# A minibinder against the glutathione import protein GsiA

The binder covered a mixed surface on GsiA, a glutathione import ATP-binding protein. On one side lay a polar patch with acidic side chains, bordered by hydrophobic residues. On the other, a helical segment and the loop after it presented phenylalanine, proline and arginine side chains.

Target sequence, which may be one domain of the protein: MTGAHRPLLSVRDLQVGFPVPTGRGRGVVRAVAGIDFDIHRGQTVSLVGESGSGKSTVANALLHLVEPTAGTVLLDGRDVTRVRGRELKALRRRIAMVFQDPFASLDPRQHVRRAVEEPLEVHGLGGDAQGRRRRVAELFDLVGLSGRFLDRYPHELSGGQRQRVCIARALAGEPDLVVLDEATASLDVSVQAQIMNLLNRLQGELGLTYLFIAHDLAVVEHMSDHVLVMYLGRLMESGDVRDLFGAPAHPYTRALTASAPSADPVAERRRRTAPLEGEVPSPLDPPSGCVFRTRCPWAAPECAGTVPPPVPPPGAHSPGHRAACLRLPAVHAADPPDRGGP

Starting minibinder, 93 residues: MKSNFARYLENQGMNEYVEKIQELKKQLGPKGQLVIQLAERLAMKMIMGETDLTVEEFRKEVNEYADKIMEERDPVVDELIDIIAEVLEILFN

Predicted complex (target, then binder):
């Protein structure tokens, strides 16, 4: 594999476990139980699933905020799984993060200009102080924020303006990958749309690569090239966004997409027949085999015995469409979606 | 909405602290929210290795800011600072 085909990021068998207290002593939460995926340059890959699926733990592992218990992470073919010191500092320039809460992401004692200056200083970018000031102004303009906001404090900005500052901060290091960890979740709908449009424009203009972590499927459908569906630390389904929303194969993915509104009124009516029921099981004692089996309408005894490997589903349109289910033919043959719902 | 610090603690299995922090944050007024925003931001910088602050220096910086912006100290703010500092002691020991 040479340059044009090598992924920017390659994740293999990533596992993250945490010890936690229980009533009987200590248990282990396997927040990520072995996942594999690639991200290619210029791509938006979305990682989706219910709260507690392990999505944010994946982001934290990539940024070395938690240590993986197993697996490997390659960045441009280089193993960065256990880098420390100067190599870790260099990695943190190359992978930037935009957190969910922009208010908590900014120092309230400082002008927001300072939030964008810090990465430039830390990584020796922008030249001297005057060059850094010019670069900060360019970054504000790039995110559509007037220079008059440079000397504002975070509380003097709207939530959307704060998020634009956080995006500018993330871009200051000239990263290879930007991780967006539910970066629109705290914003109202109209502001979410503005931020999503900004991120799309920045990607087109700068060739940015995104890992987008979200639970809102409308956001995922809008932003993504490739989608990874995660449940209880495992990937249930992956593929092109058109496959995942147009032809979901895994029962979990079908239930998730049936619960989400669609711009297509016909598709919306069909998808509302299989709402997702129940609560996510405790990660301390996950179901054996397929972890989704306890909430799955197609569960069969075989689902308890084997962790399903990802395989191409029936009628797969692209080689990248994979679903981790032993029952895919039965699911594919199921009754049509309910046409009576909204 | 859980802060970046609270989400990190959740991922570390420290849910008892997360629940207590979230409950107390509901009781904060606008100035208390700013103080705890600073505390959580500094805590994340310490966790990420972006600062060399000790827990004592963390307390000092947060308390100085609280004294600067609050005419009368809110006991809920003091309790939150103590809880966050306790968590940091656990993480770094």
């Amino acid at each position: 594999m040479t340059g044009a085909h090598r992924p920017l990021l390659s994740v293999r068998d990533l596992q993250v476990g945490f010890p936690v207290p229980t009533g009987r002593g200590r248990g282990v939460v396997r927040a990520v139980a072995g996942i594999d995926f690639d991200i290619h340059r210029g791509q938006t890959v979305s990682l989706v699933g219910e709260s507690g699926s392990g999505k944010s733990t994946v982001a934290n592992a990539l940024l070395h905020l938690v240590e993986p218990t197993a697996g490997t992470v390659l960045l441009d073919g280089r193993d960065v799984t256990r880098v420390r010191g100067r190599e870790l500092k260099a990695l943190r320039r190359r992978i930037a993060m935009v957190f969910q809460d922009p208010f908590a992401s900014l120092d309230p004692r400082q002008h927001v200009r300072r939030a964008v200056e810090e990465p430039l200083e830390v990584h020796g970018l922008g030249g001297d102080a005057q060059g850094r000031r010019r670069r900060v102004a360019e970054l504000f303009d790039l995110v559509g924020l007037s220079g008059r906001f440079l000397d504002r404090y975070p509380h003097e900005l709207s939530g959307g303006q704060r998020q634009r500052v956080c995006i500018a901060r993330a871009l200051a290091g000239e990263p290879d990958l930007v991780v967006l960890d539910e970066a629109t979740a705290s914003l109202d709908v109209s502001v979410q749309a503005q931020i999503m449009n900004l991120l799309n424009r920045l990607q087109g203009e700068l060739g940015l690569t995104y890992l987008f972590i979200a639970h809102d499927l409308a956001v995922v459908e809008h932003m993504s090239d490739h989608v990874l569906v995660m449940y209880l630390g495992r990937l249930m389904e992956s593929g092109d966004v058109r496959d995942l929303f147009g032809a979901p194969a895994h029962p979990y993915t079908r239930a998730l997409t049936a619960s989400a509104p669609s711009a297509d009124p016909v598709a919306e009516r069909r998808r509302r027949t299989a709402p997702l029921e129940g609560e996510v099981p405790s990660p301390l004692d996950p179901p054996s085999g397929c972890v989704f089996r306890t909430r799955c309408p197609w569960a069969a005894p075989e689902c308890a015995g084997t962790v399903p490997p990802p395989v191409p589903p029936p009628g797969a349109h692209s080689p990248g469409h994979r679903a981790a289910c032993l029952r895919l033919p039965a699911v594919h043959a199921a009754d049509p979606p309910d046409r009576g719902g909204p | 909405m859980k802060s970046n610090f609270a989400r990190y603690l959740e991922n570390q299995g420290m849910n008892e602290y997360v629940e207590k922090i979230q409950e107390l944050k509901k009781q904060l007024g606008p100035k208390g929210q700013l103080v705890i925003q600073l505390a959580e931001r500094l805590a994340m910088k310490m966790i990420m290795g972006e600062t060399d602050l000790t827990v004592e220096e963390f307390r000092k910086e947060v308390n100085e800011y609280a004294d600067k912006i609050m005419e009368e100290r809110d006991p809920v703010v003091d309790e939150l600072i103590d809880i966050i500092a306790e968590v940091l002691e656990i993480l770094f020991n």

Binder helix 1 ran past target Ser56, Thr57, Leu65 and Gln100 and reached Asp181 and Glu182. Helix 3 lay along the target stretch from Phe103 to Arg109, and helix 4 joined it at target Pro108 and Arg109. All structures and effects on binding described here were computed, and none was measured. Each mutant was made from, and compared with, the best design up to that point, called the working design.

## The acidic patch and the Pro108 loop

The first mutant combined two edits, arginine 7 to threonine and tyrosine 65 to tryptophan. Binder Arg7 had hydrogen bonded to target Ser56 and Gln100 and formed salt bridges with Asp181 and Glu182, while binder Tyr65 had rested against target Pro108 and Arg109. The pair was predicted to diminish binding greatly. The model could not place this mutant reliably. Loss of the salt bridges was a plausible cause, but the effects of the two edits could not be separated.

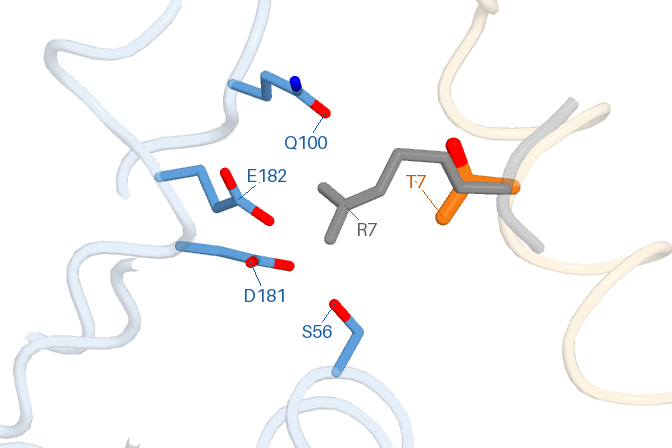
Arginine 7 to threonine, with the old side chain in gray, the new one in orange, and target Ser56, Gln100, Asp181 and Glu182 in blue. Throughout, dashed lines are the polar contacts of just the one model drawn; the text goes by what most predictions agree on, which may be fewer bonds.

Leucine 38 to phenylalanine changed a helix 3 residue that also lay against target Pro108 and Arg109. By the model, this mutant was far less likely to bind. No dependable structure of the complex emerged, so it could only be inferred that the ring was too bulky for the space beside the loop.

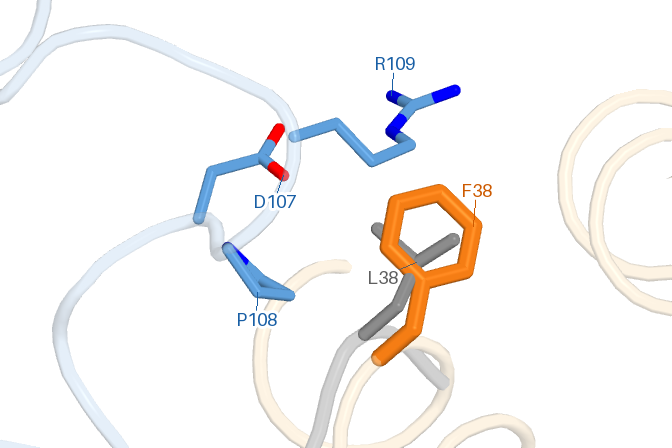
Leucine 38 to phenylalanine beside target Asp107, Pro108 and Arg109.

## Helix 1 and the surface around Leu65

Asparagine 11 to isoleucine replaced a helix 1 residue that had hydrogen bonded to target Thr57. The edit was predicted to boost binding greatly, and it entered the working design. Ile11 sat against target Ser56 and Thr57. An exposed hydrogen bond often gains little because water competes for it, and a well-fitted nonpolar side chain was probably worth more here.

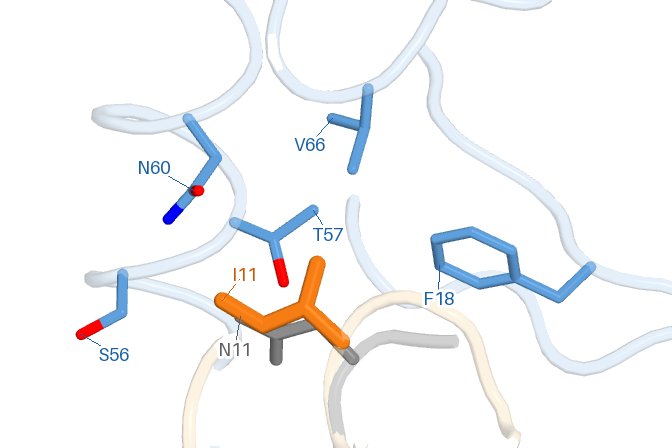
Asparagine 11 to isoleucine among target Phe18, Ser56, Thr57, Asn60 and Val66.

Binder Tyr8 leaned on target Leu65 and hydrogen bonded to its backbone. Changing tyrosine 8 to methionine made the design less likely to bind, by the model. Met8 still touched Leu65 but made no hydrogen bond, which suggested that this bond, or the rigid ring that positioned it, was useful.

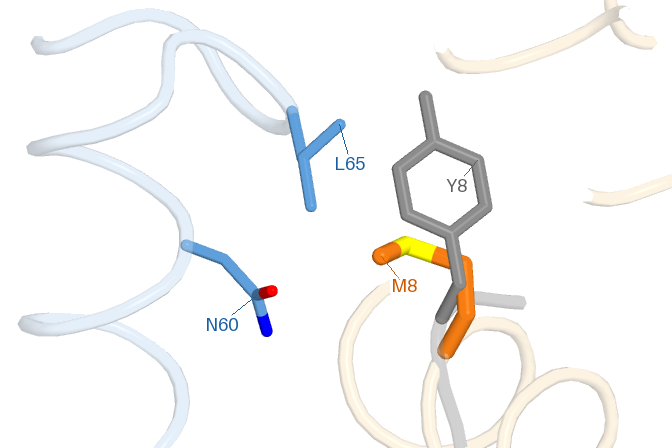
Tyrosine 8 to methionine near target Asn60 and Leu65.

Arginine 7 to glutamine altered the residue that reached target Ser56, Gln100, Asp181 and Glu182. The model predicted sharply diminished binding. Gln7 retained only the hydrogen bond to Gln100, and a new contact between binder Ile11 and target Phe18 did not compensate. A neutral amide cannot form salt bridges, so the acidic pair had probably lost a valuable partner.

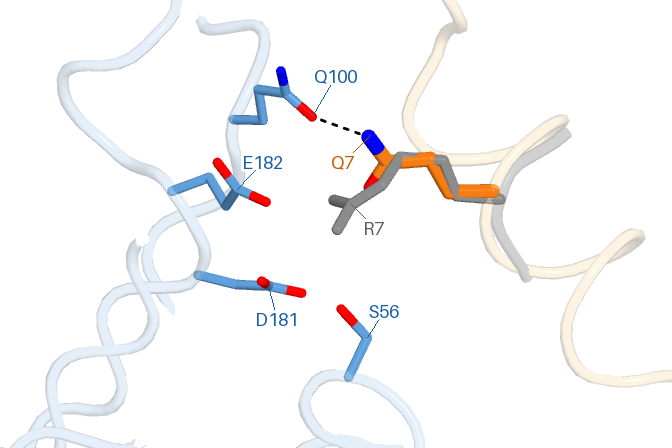
Arginine 7 to glutamine with target Ser56, Gln100, Asp181 and Glu182.

On helix 3, methionine 48 to lysine replaced a side chain that lay against target Leu65 and Phe99, at a position whose backbone hydrogen bonded to target Arg92. This mutant was far less likely to bind, by the model, and its placement on the target was uncertain. Lysine is about as long as methionine, but its charge may have been costly beside hydrophobic residues.

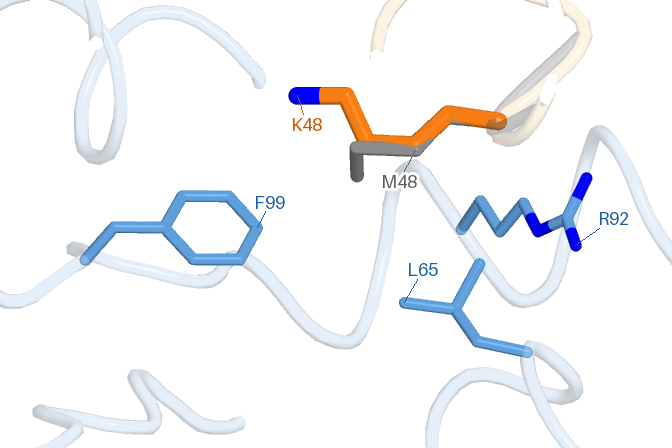
Methionine 48 to lysine, overlaid on the earlier design's pose, with target Leu65, Arg92 and Phe99.

Arginine 7 to asparagine put a short amide in place of the side chain that linked target Ser56 and Gln100 with the acidic pair. It was predicted to diminish binding. Like glutamine, Asn7 kept only the hydrogen bond to Gln100, again pointing to a need for arginine's charge and reach. The contacts did not explain why asparagine cost less than glutamine.

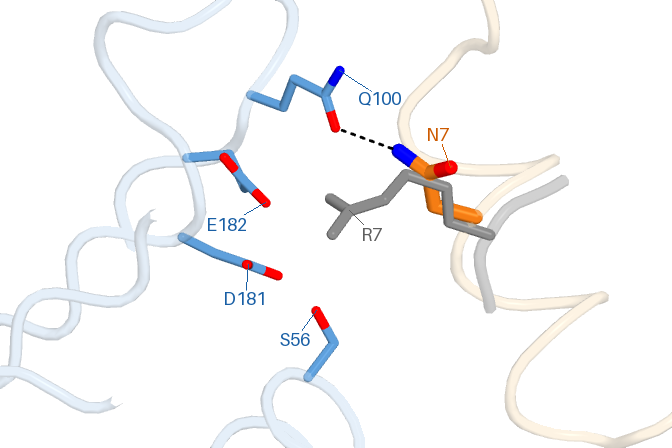
Arginine 7 to asparagine facing target Ser56, Gln100, Asp181 and Glu182.

## Helices 1 and 3 at Phe18, Phe99 and Phe103

The next mutant paired glutamine 12 to methionine with glutamine 37 to isoleucine. Binder Gln12 had only grazed target Phe18, Leu65 and Val66. Binder Gln37 had lain against target Phe103 and Pro108 and hydrogen bonded to the backbones of Phe103 and Leu106. Together the edits made the design more likely to bind, by the model, and both joined Ile11 in the working design. Met12 settled on target Val66, while Ile37 stayed against Phe103 and Pro108 without the hydrogen bonds. Both brought nonpolar side chains to nonpolar surfaces, a likely reason for the gain, though neither could be credited alone.

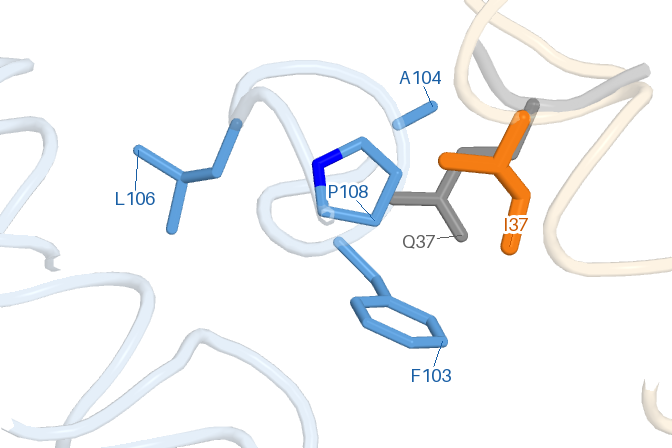
Glutamine 37 to isoleucine beside target Phe103, Ala104, Leu106 and Pro108.

Methionine 48 to tryptophan enlarged the residue resting on target Leu65 and Phe99. Binding was predicted to diminish greatly. Trp48 kept those contacts and the backbone hydrogen bond, and also pressed against target Leu63 and Arg92. Elsewhere, binder Ile11 and Met12 gained contact with target Phe18, but binder Asn4 lost its hydrogen bond to the backbone of target Asp101, and binder Met44 came away from target Phe99. The large ring may have shifted the whole binder, buying local contact at the expense of the wider fit.

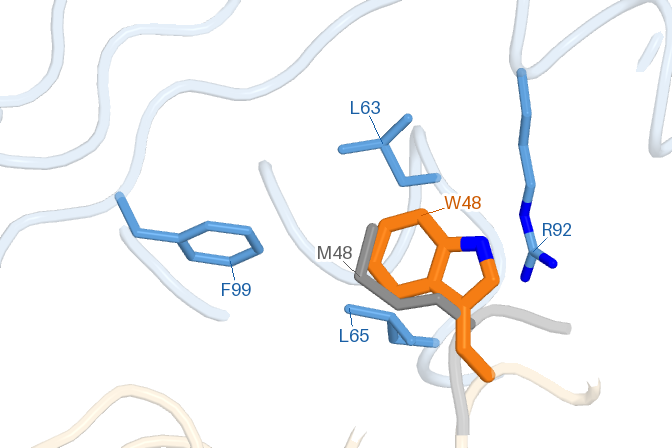
Methionine 48 to tryptophan among target Leu63, Leu65, Arg92 and Phe99.

Isoleucine 11 to leucine exchanged a residue then touching target Ser56 for its isomer. By the model, the result was far less likely to bind. Leu11 met target Asn60 instead of Ser56. Being hydrophobic was apparently not enough at this position: isoleucine branches closer to the backbone, and that shape probably suited the surface at Ser56.

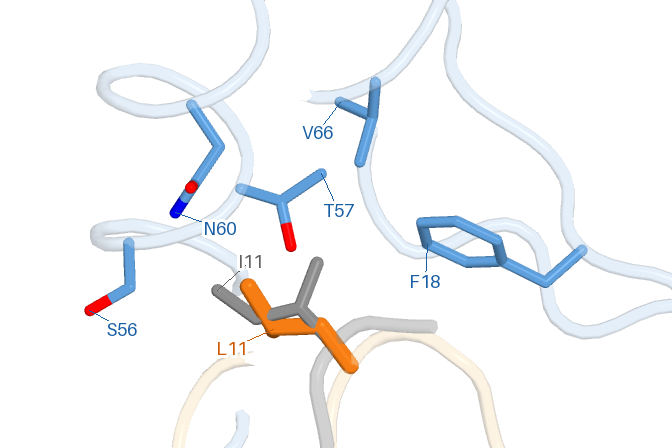
Isoleucine 11 to leucine with target Phe18, Ser56, Thr57, Asn60 and Val66.

## Helix 3 from Ser105 to Leu65

Arginine 41 to phenylalanine changed a residue that lay on target Ser105 and Leu106, hydrogen bonded to the Ser105 backbone and sat near target Arg169. The edit was predicted to boost binding and was carried into the working design. Phe41 covered target Ser105, Leu106 and Asp107, and binder Met12 gained contact with target Phe18. Relief of the repulsion between the arginines, along with the ring's broad contact, probably outweighed the lost hydrogen bond.

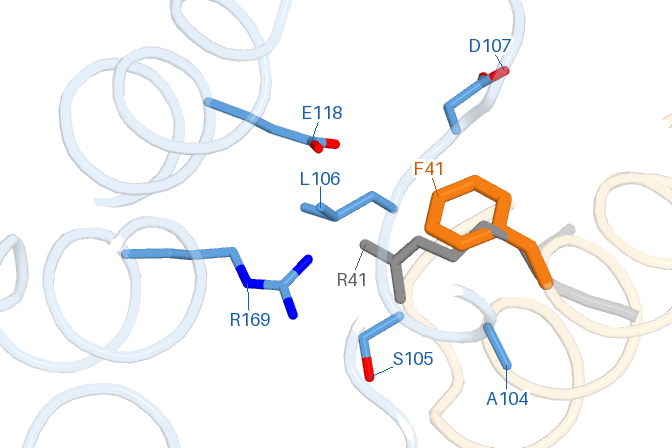
Arginine 41 to phenylalanine near target Ser105, Leu106, Asp107 and Arg169.

Phenylalanine 41 to tryptophan was then combined with methionine 48 to lysine. Binder Phe41 had covered target Ser105 to Asp107, and binder Met48 had touched target Leu65 and Phe99. The double mutant was less likely to bind, by the model. Both new residues kept the old contacts, and Trp41 added a hydrogen bond to the Ser105 backbone, so the contacts alone did not account for the decline. Lysine's earlier result made its charge the natural suspect, but the effect of Trp41 by itself remained unknown.

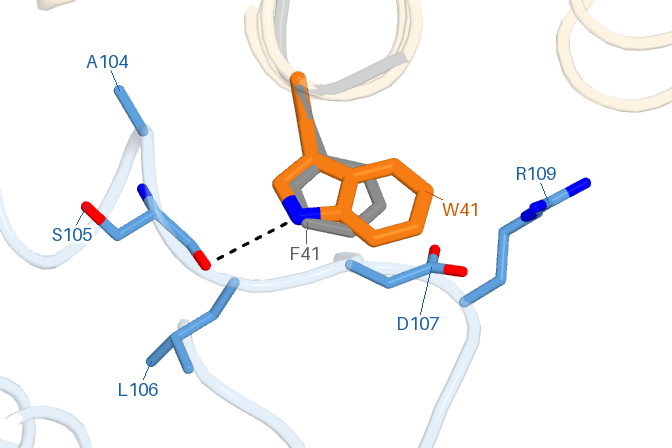
Phenylalanine 41 to tryptophan beside target Ala104, Ser105, Leu106, Asp107 and Arg109.

Methionine 48 to leucine placed a branched side chain where methionine had met target Leu65 and Phe99. Predicted binding was essentially unchanged, and the working design kept Met48. Leu48 made the same contacts, including the backbone hydrogen bond to target Arg92. Taken with lysine and tryptophan, this suggested that the site preferred an uncharged, hydrophobic residue of moderate size.

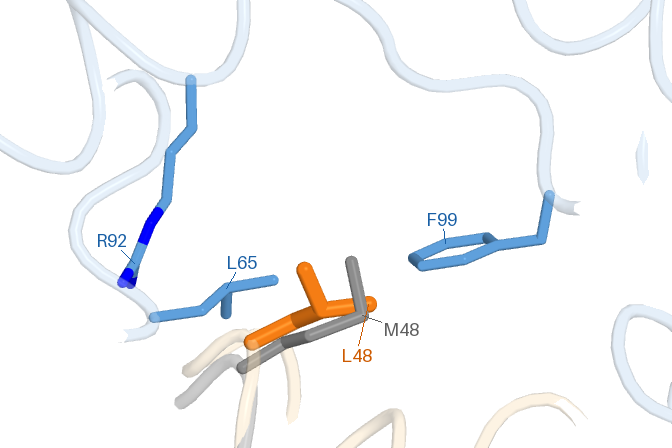
Methionine 48 to leucine with target Leu65, Arg92 and Phe99.

## The edge at Phe18

Methionine 12 to aspartate altered a helix 1 residue that by then rested on target Phe18. The model predicted that the edit would diminish binding. Asp12 hardly reached the ring, much as the original glutamine had only brushed it. A short, charged side chain was probably a poor partner for an aromatic surface that the longer, nonpolar methionine could cover.

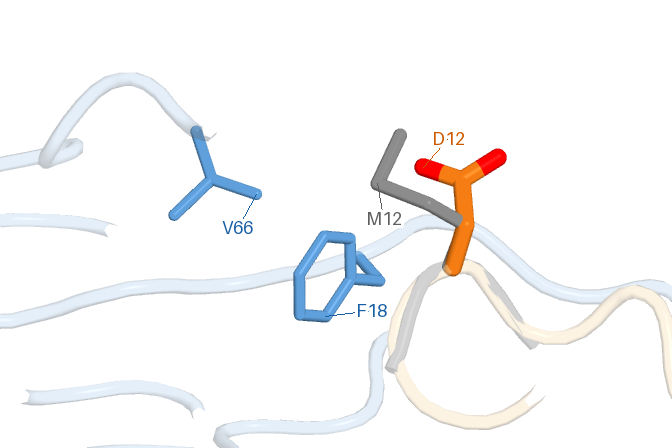
Methionine 12 to aspartate near target Phe18 and Val66.

## The whole interface

The best design of the series carried asparagine 11 to isoleucine, glutamine 12 to methionine, glutamine 37 to isoleucine and arginine 41 to phenylalanine. By the model, it was far more likely to bind than the starting design, and its interface was predicted with confidence.

Final sequence: MKSNFARYLEIMGMNEYVEKIQELKKQLGPKGQLVIILAEFLAMKMIMGETDLTVEEFRKEVNEYADKIMEERDPVVDELIDIIAEVLEILFN

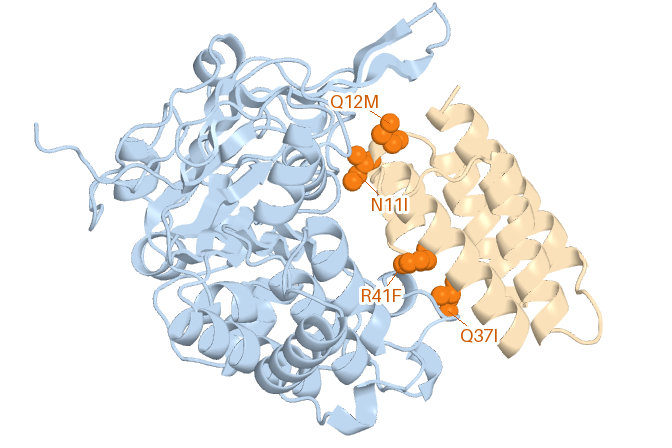
The final complex, with the target in pale blue, the binder in pale orange and the side chains that differ from the start as orange spheres.

On binder helix 1, the predictions favored arginine at position 7 to pair with target Asp181 and Glu182, and tyrosine at 8 to hydrogen bond to the backbone of target Leu65. They also favored isoleucine at 11 against target Ser56 and Thr57, and a long nonpolar side chain at 12 beside target Phe18.

On helix 3, they favored leucine at 38 against target Pro108 and Arg109, phenylalanine at 41 over target Ser105 to Asp107, and methionine or leucine at 48 against target Leu65 and Phe99. Isoleucine at 37 was supported only in combination with Met12. The salt bridges from binder Lys45 to target Glu118 and from binder Glu61 to target Arg109 were present in both the starting and final models, but were never varied.

The predictions weighed against removing the positive charge at binder position 7, giving up the tyrosine at 8, placing aspartate at 12 or lysine at 48, and putting large rings at 38 or 48. Nonpolar side chains were favored where their shape appeared to fit, and at position 11 even leucine was a poor predicted substitute for isoleucine.